# A helical minibinder for a TrmB-domain protein

The target is a transcription regulator TrmB C-terminal domain-containing protein from a Candidatus Lokiarchaeota archaeon. Its site is a long helical stretch in which hydrophobic side chains, many of them leucines, lie among mostly acidic neighbours.

Target sequence: MVRIIPTTNDEITKLKEKINSLEEEMIFLKEDLEAADDEVEELETRLRSLEQGNAHYYPRKEVIQKLYEAIQTAQHNIILTAPSIQDIGVLFLFEISANVNIKVACNIESGNSSDQEILDELQGFDNITFRLYDGNDRFCALIDGEKLLFGACGSKKDQILLVQTTDPNHIKIFNTLVMEAWLRGKKL

Starting binder, 66 residues: MNARVRRAKRNVEIARRRAQGGRLDDYRALYRAVLAARRAMLDYLAELRRENRRLRRELARLTGEN

Predicted complex (target, then binder):
Amino acid sequence: MVRIIPTTNDEITKLKEKINSLEEEMIFLKEDLEAADDEVEELETRLRSLEQGNAHYYPRKEVIQKLYEAIQTAQHNIILTAPSIQDIGVLFLFEISANVNIKVACNIESGNSSDQEILDELQGFDNITFRLYDGNDRFCALIDGEKLLFGACGSKKDQILLVQTTDPNHIKIFNTLVMEAWLRGKKL
Amino acid sequence: MNARVRRAKRNVEIARRRAQGGRLDDYRALYRAVLAARRAMLDYLAELRRENRRLRRELARLTGEN
């Protein structure tokens, strides 16, 4: 008569397992959707730039990737600026030869443990000098005095006006803007 | 995994490789492929939500909960 109870418990166990598996799949699917939403936004920015013929507007992620690639070519020195030390942290400066002198200017939020961890790590390298610049308005890399990437941050996160050049005359013109963050930066 | 979602993700990867050539039309195709994958995933999520509600109703029935 009551042998149905063990069968009911088996059904309950199977249902709980199916629910758990389904909910796990929903979590992964939501993560994939978030990634797709991000990619749509990035592609919309890139398409707008290409369609308007203005190749100088770039998403933040792409600017950071271009900075990363460019600093790997340094032989002697880098003058580097970014809005935040978090932007600097993803450039993996420890990969660059210790023979390269690196001057970094960026904002560091006081009391932020994540920012402080990155700063502490970078200050462990003798070839990296750090200054506090709280303008939050630019990405810049001047490499060996001969290769320049300069990104002016726009009103939107992924609206960065980027100029890339190796022309000495262009670099001379930009030099004041390139050096401003470093020269005005506070020593740590 | 839903077969429509799997196919849509494959189409994104094909379009991504093609867009490496930098042509505007290939970027437009990649954009459409990502939108299609997003749509397929939204539809699949809705399907999973309906099945979840069905299973939870069945569980409530067997345990005497409403």

The binder's second helix runs along the site, while its first helix reaches the target through K9 and R16. All structures and binding outcomes here are computed, not measured. Each mutant is built on and compared with the baseline, the best design up to that point.

## 1. L24Y/L48M

Both replacements fall in the binder's second helix, where L24 rests against target L50 and E51, and L48 against target L22, E25 and M26. The mutant is predicted to bind more tightly and becomes the baseline.

Y24 extends to target L47 and hydrogen-bonds to target E51, although binder R28 loses its salt bridge to that glutamate. M48 adds target L29 to its neighbours. Longer side chains probably cover more of the hydrophobic surface, but their separate contributions are unknown.

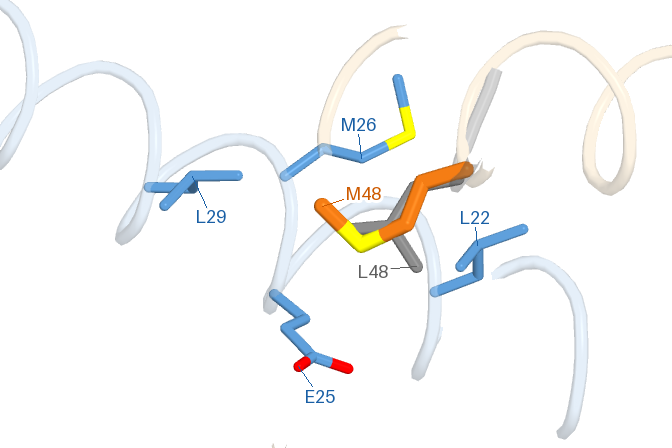
L48M beside target L22, E25, M26 and L29, with the old side chain gray, the new one orange and target residues blue. The close-ups each come from a single predicted structure, whose polar contacts are dashed; the text goes by what most predictions agree on, which may be fewer bonds.

## 2. V34H

Binder V34, in the second helix, lies against target E39. The calculation strongly disfavors histidine here, and the baseline stands.

H34 touches target E39 and L43, but binder R16 loses its salt bridge to E39. A bulky polar ring may crowd a space that suits valine.

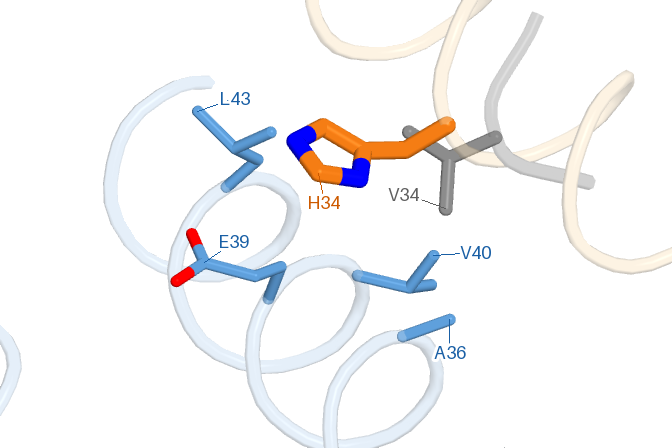
V34H with target A36, E39, V40 and L43.

## 3. K9S/V34Y

Binder K9 forms a salt bridge with target D32, and V34 adjoins target E39. This mutant is predicted to bind far more weakly and is set aside.

S9 has no stable contact, and the binder shifts so that Y34 meets target I19, L22 and E23. Binder R16, Y24 and Y27 lose interactions with target E39, L50 and R46, respectively. Another large ring at 34 may be hard to accommodate, though the missing lysine could also contribute.

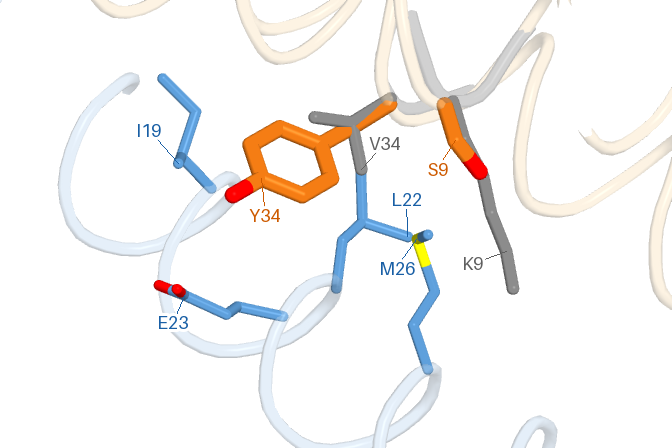
K9S/V34Y with target I19, L22, E23 and M26, the old binder superimposed on the new pose.

## 4. K9H

Here only binder K9, the partner of target D32, changes. Histidine is expected to hurt binding, so lysine stays.

H9 merely grazes D32, and binder Y27 loses its hydrogen bond to target R46. Shorter than lysine and mostly uncharged, histidine is probably a poor partner for the aspartate.

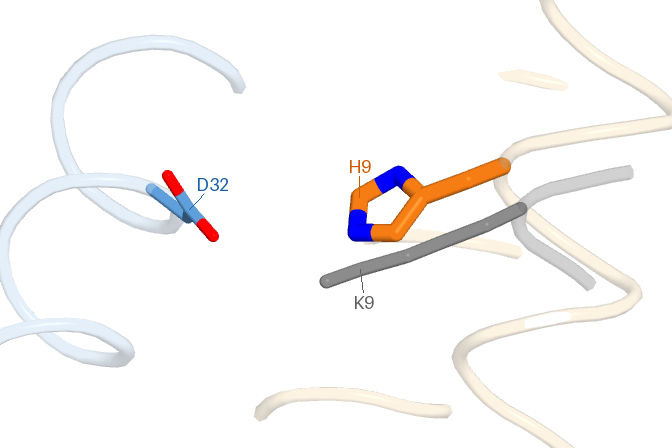
K9H with target D32.

## 5. L62A

Near the binder's C-terminus, L62 leans on target I12. The replacement is predicted to be harmless but brings no gain, and it is not adopted.

A62 only brushes target T8, I12 and L15, and the hydrogen bond from binder Y27 to target R46 again disappears. Neither that bond nor the leucine at this edge seems essential.

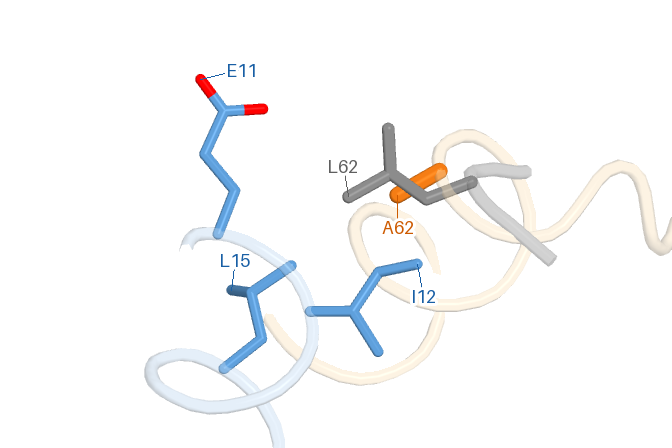
L62A with target E11, I12 and L15.

## 6. R28K/E58R

In the binder's second helix, R28 makes only slight contact with target L47, while E58 lies against target L15. The pair is disfavored by the calculation and discarded.

K28 remains marginal. R58 keeps the L15 contact and forms a salt bridge with target E11, which binder L62 now also touches. These apparent gains do not explain the outcome, and neither replacement can be blamed individually.

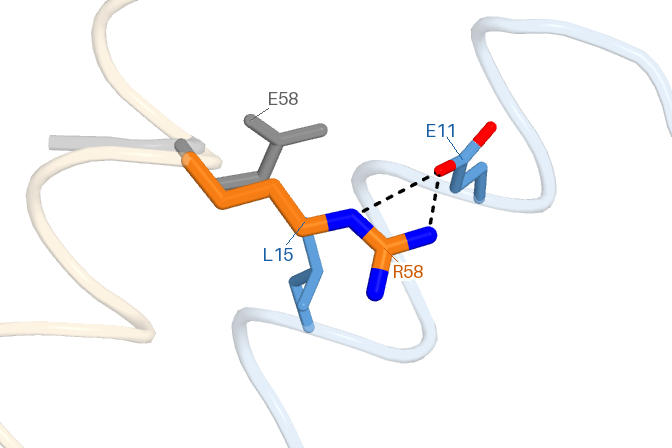
E58R with target E11 and L15.

## 7. R16N/Y31F/N52H

Binder R16 pairs with target E39. Binder Y31 contacts target L43, E44 and L47, hydrogen-bonding to E44, and binder N52 touches target L22. Together the replacements are expected to help, and all three enter the baseline.

N16 has no lasting contact. F31 gives up the hydrogen bond and sits among target V40, L43 and L47. H52 spans target L22, E23 and M26 and hydrogen-bonds to E23. Better packing at 31, 52 or both plausibly outweighs the lost salt bridge.

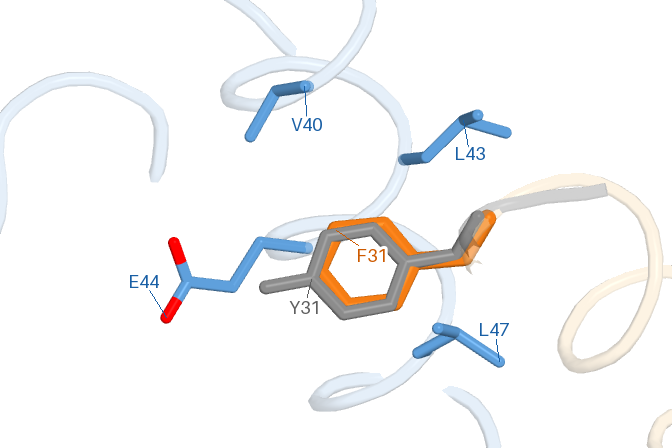
Y31F with target V40, L43, E44 and L47.

## 8. H52R

Binder H52 lies across target L22, E23 and M26, with a hydrogen bond to E23. With arginine, the mutant is predicted to bind more weakly, so histidine is retained.

R52 has the same neighbours but lacks the hydrogen bond. Binder V34 gains target A36, while binder L55 and L59 lose target L15 and I19, respectively. The compact ring probably fits better than a long charged chain, even beside a glutamate.

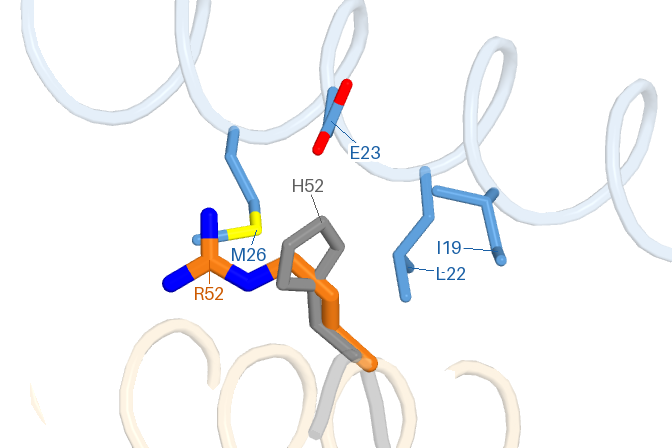
H52R with target I19, L22, E23 and M26.

## 9. K9G

Glycine replaces binder K9, the first-helix residue paired with target D32. The change is predicted to be harmful and is dropped.

G9 makes no persistent contact. As with histidine, loss of the salt bridge is the likely cause, and glycine may also loosen the helix.

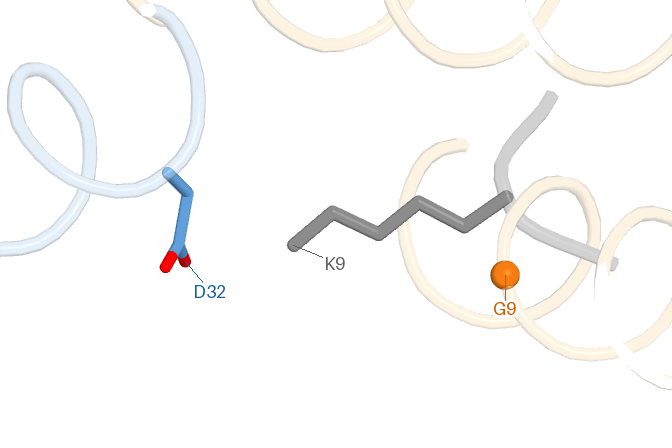
K9G with target D32.

## 10. L42P

Binder L42 meets target L33 midway along the second helix. Proline is expected to hurt binding severely, and the baseline is unchanged.

P42 still touches L33, and binder R38 gains packing against target D37, so the contacts do not account for the loss. Proline lacks a backbone NH for helical hydrogen bonding and probably disturbs the main binding helix.

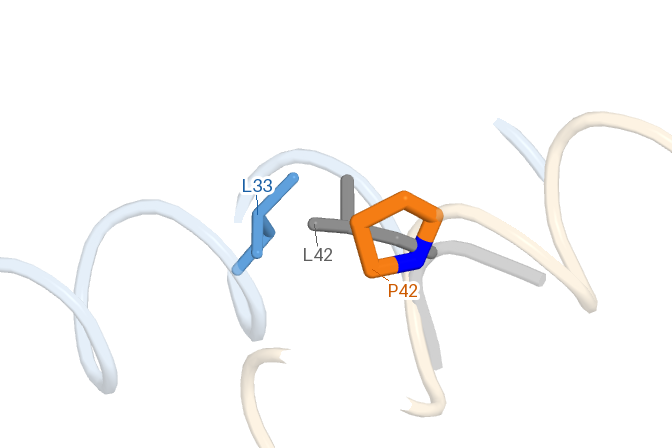
L42P with target L33, the old binder superimposed on the new pose.

## 11. N16R

Binder N16, in the first helix, has no steady partner on the target. Returning to arginine is favored by the calculation, and this mutant becomes the baseline.

R16 restores the salt bridge to target E39, probably because it has the reach and charge that asparagine lacks. This indicates that the gain in mutant 7 comes from Y31F, N52H or both, despite R16N.

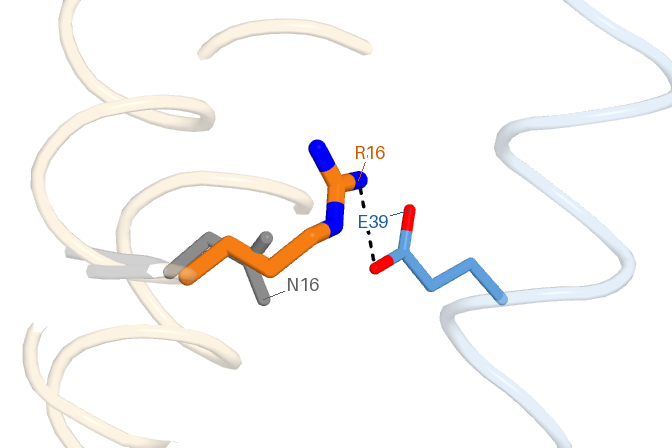
N16R with target E39.

## 12. Y44F/R49N

Binder Y44 contacts target E25 and L29 and hydrogen-bonds to E25, while binder R49 sits near the like charge of target K30. Predicted binding is about the same, and neither replacement is kept.

F44 retains only L29, N49 skims target M26, and binder M48 loses target L29. Relief of repulsion might offset the lost contacts, or both changes may simply matter little.

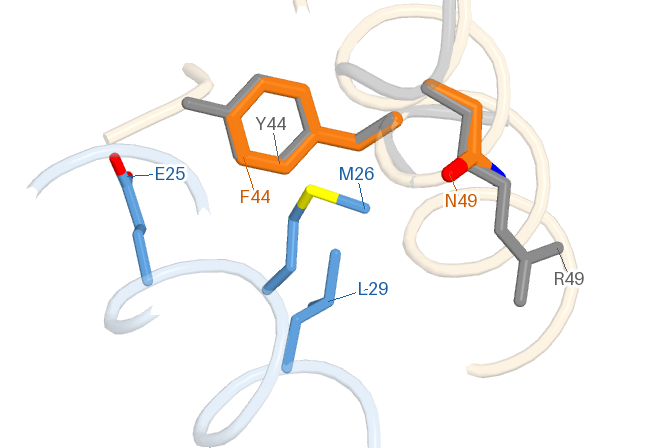
Y44F/R49N with target E25, M26 and L29, the old binder superimposed on the new pose.

## 13. K9R/M41A

Binder K9 pairs with target D32, and binder M41 nestles among target L29, D32 and L33. The calculation strongly disfavors this mutant, leaving the baseline in place.

R9 preserves the salt bridge, while A41 touches L29 and L33 but no longer D32. Lost bulk at the centre of the interface is the likelier cause, although neither replacement is tested alone.

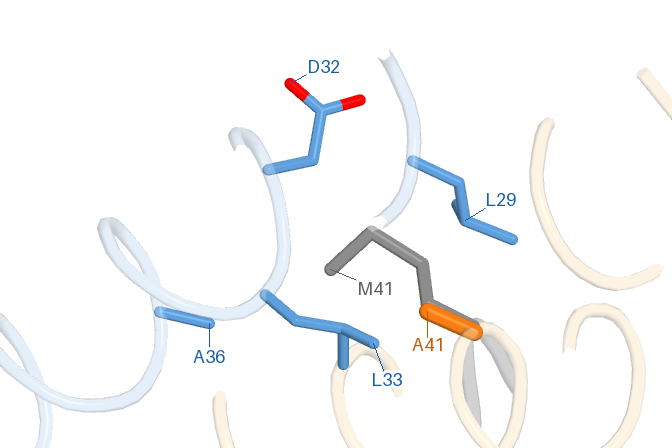
M41A with target L29, D32, L33 and A36.

## 14. M48V

Binder M48 covers target L22, E25, M26 and L29. Valine is predicted to be harmful and is not carried forward.

V48 reaches only L22 and M26. Binder L45 loses target K30, though binder R56 gains target I19. A short, branched side chain probably fills this patch less well than methionine and is also less suited to a helix.

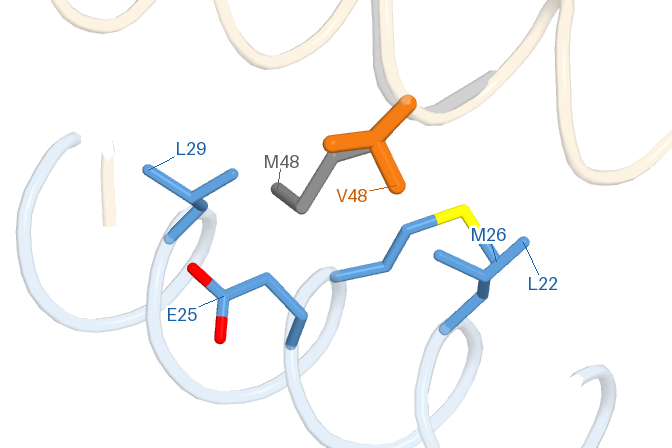
M48V with target L22, E25, M26 and L29.

## 15. R49L

Binder R49 places its positive charge near target K30. Leucine is expected to make little difference, and the baseline keeps arginine.

L49 removes the like-charge pairing and settles against target M26, while binder R56 picks up target I19. Taken with mutant 12, this suggests that position 49 is tolerant and the repulsion costs little.

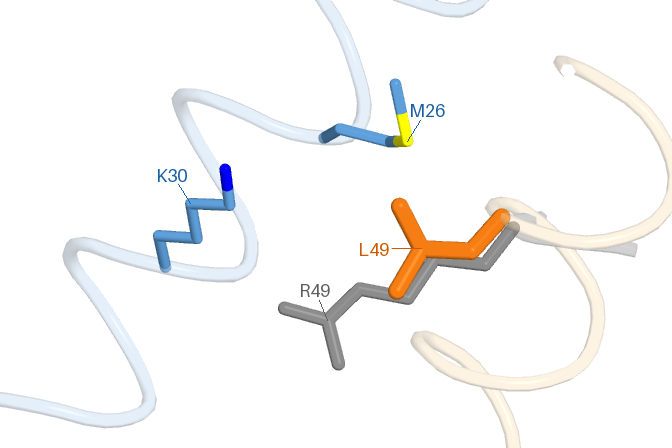
R49L with target M26 and K30.

## 16. R28V/R38I

Binder R28 lightly touches target L47, and binder R38 forms a salt bridge with target D37. The mutant is predicted to bind much more weakly and is not retained.

V28 stays peripheral, I38 contacts target A36, and binder V34 gains target V40. Loss of the D37 salt bridge is the most evident explanation, but R28V may contribute, since both mutants that replace R28 are disfavored.

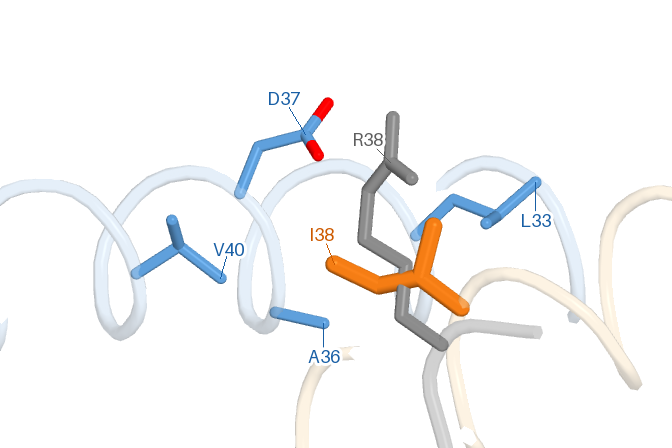
R38I with target L33, A36, D37 and V40.

## The final design and what the target wants

The best design is mutant 11, which differs from the start by L24Y/Y31F/L48M/N52H. It is predicted to bind far more tightly than the starting binder, and its interface is modelled with confidence.

Final sequence: MNARVRRAKRNVEIARRRAQGGRYDDYRALFRAVLAARRAMLDYLAEMRREHRRLRRELARLTGEN

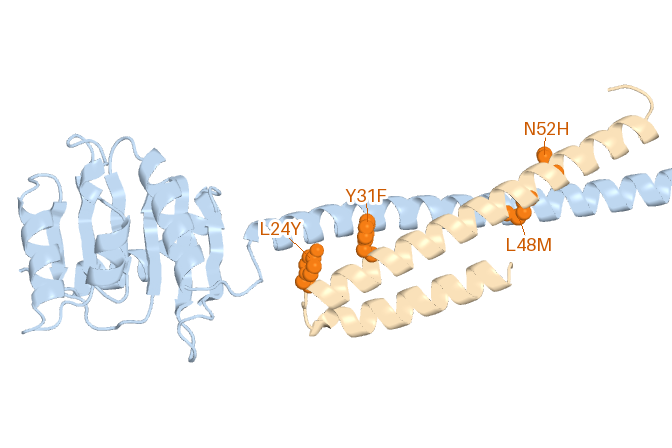
The whole final complex, with the target pale blue, the binder pale orange and side chains that differ from the start as orange spheres.

The predictions favor an unbroken helix that covers the target's hydrophobic stripe. At its centre, binder M41 and M48 supply long nonpolar side chains over the patch formed by target L22, M26, L29 and L33. Binder H52 combines packing with a hydrogen bond to target E23. Aromatic Y24 and F31 cover the region around target L47, although each is tested only alongside other replacements.

Beside this stripe, the calculation favors positive charges at particular places: binder K9 for target D32, R16 for target E39 and, less certainly, R38 for target D37. Extra arginine is no general remedy, as the mutants at 52 and 58 suggest. Binder positions 49 and 62 appear tolerant.

The changes predicted to be best avoided are large rings at binder position 34, proline within the binding helix, short side chains at 48 and probably 41, and removal of the charges that meet the target's acidic residues.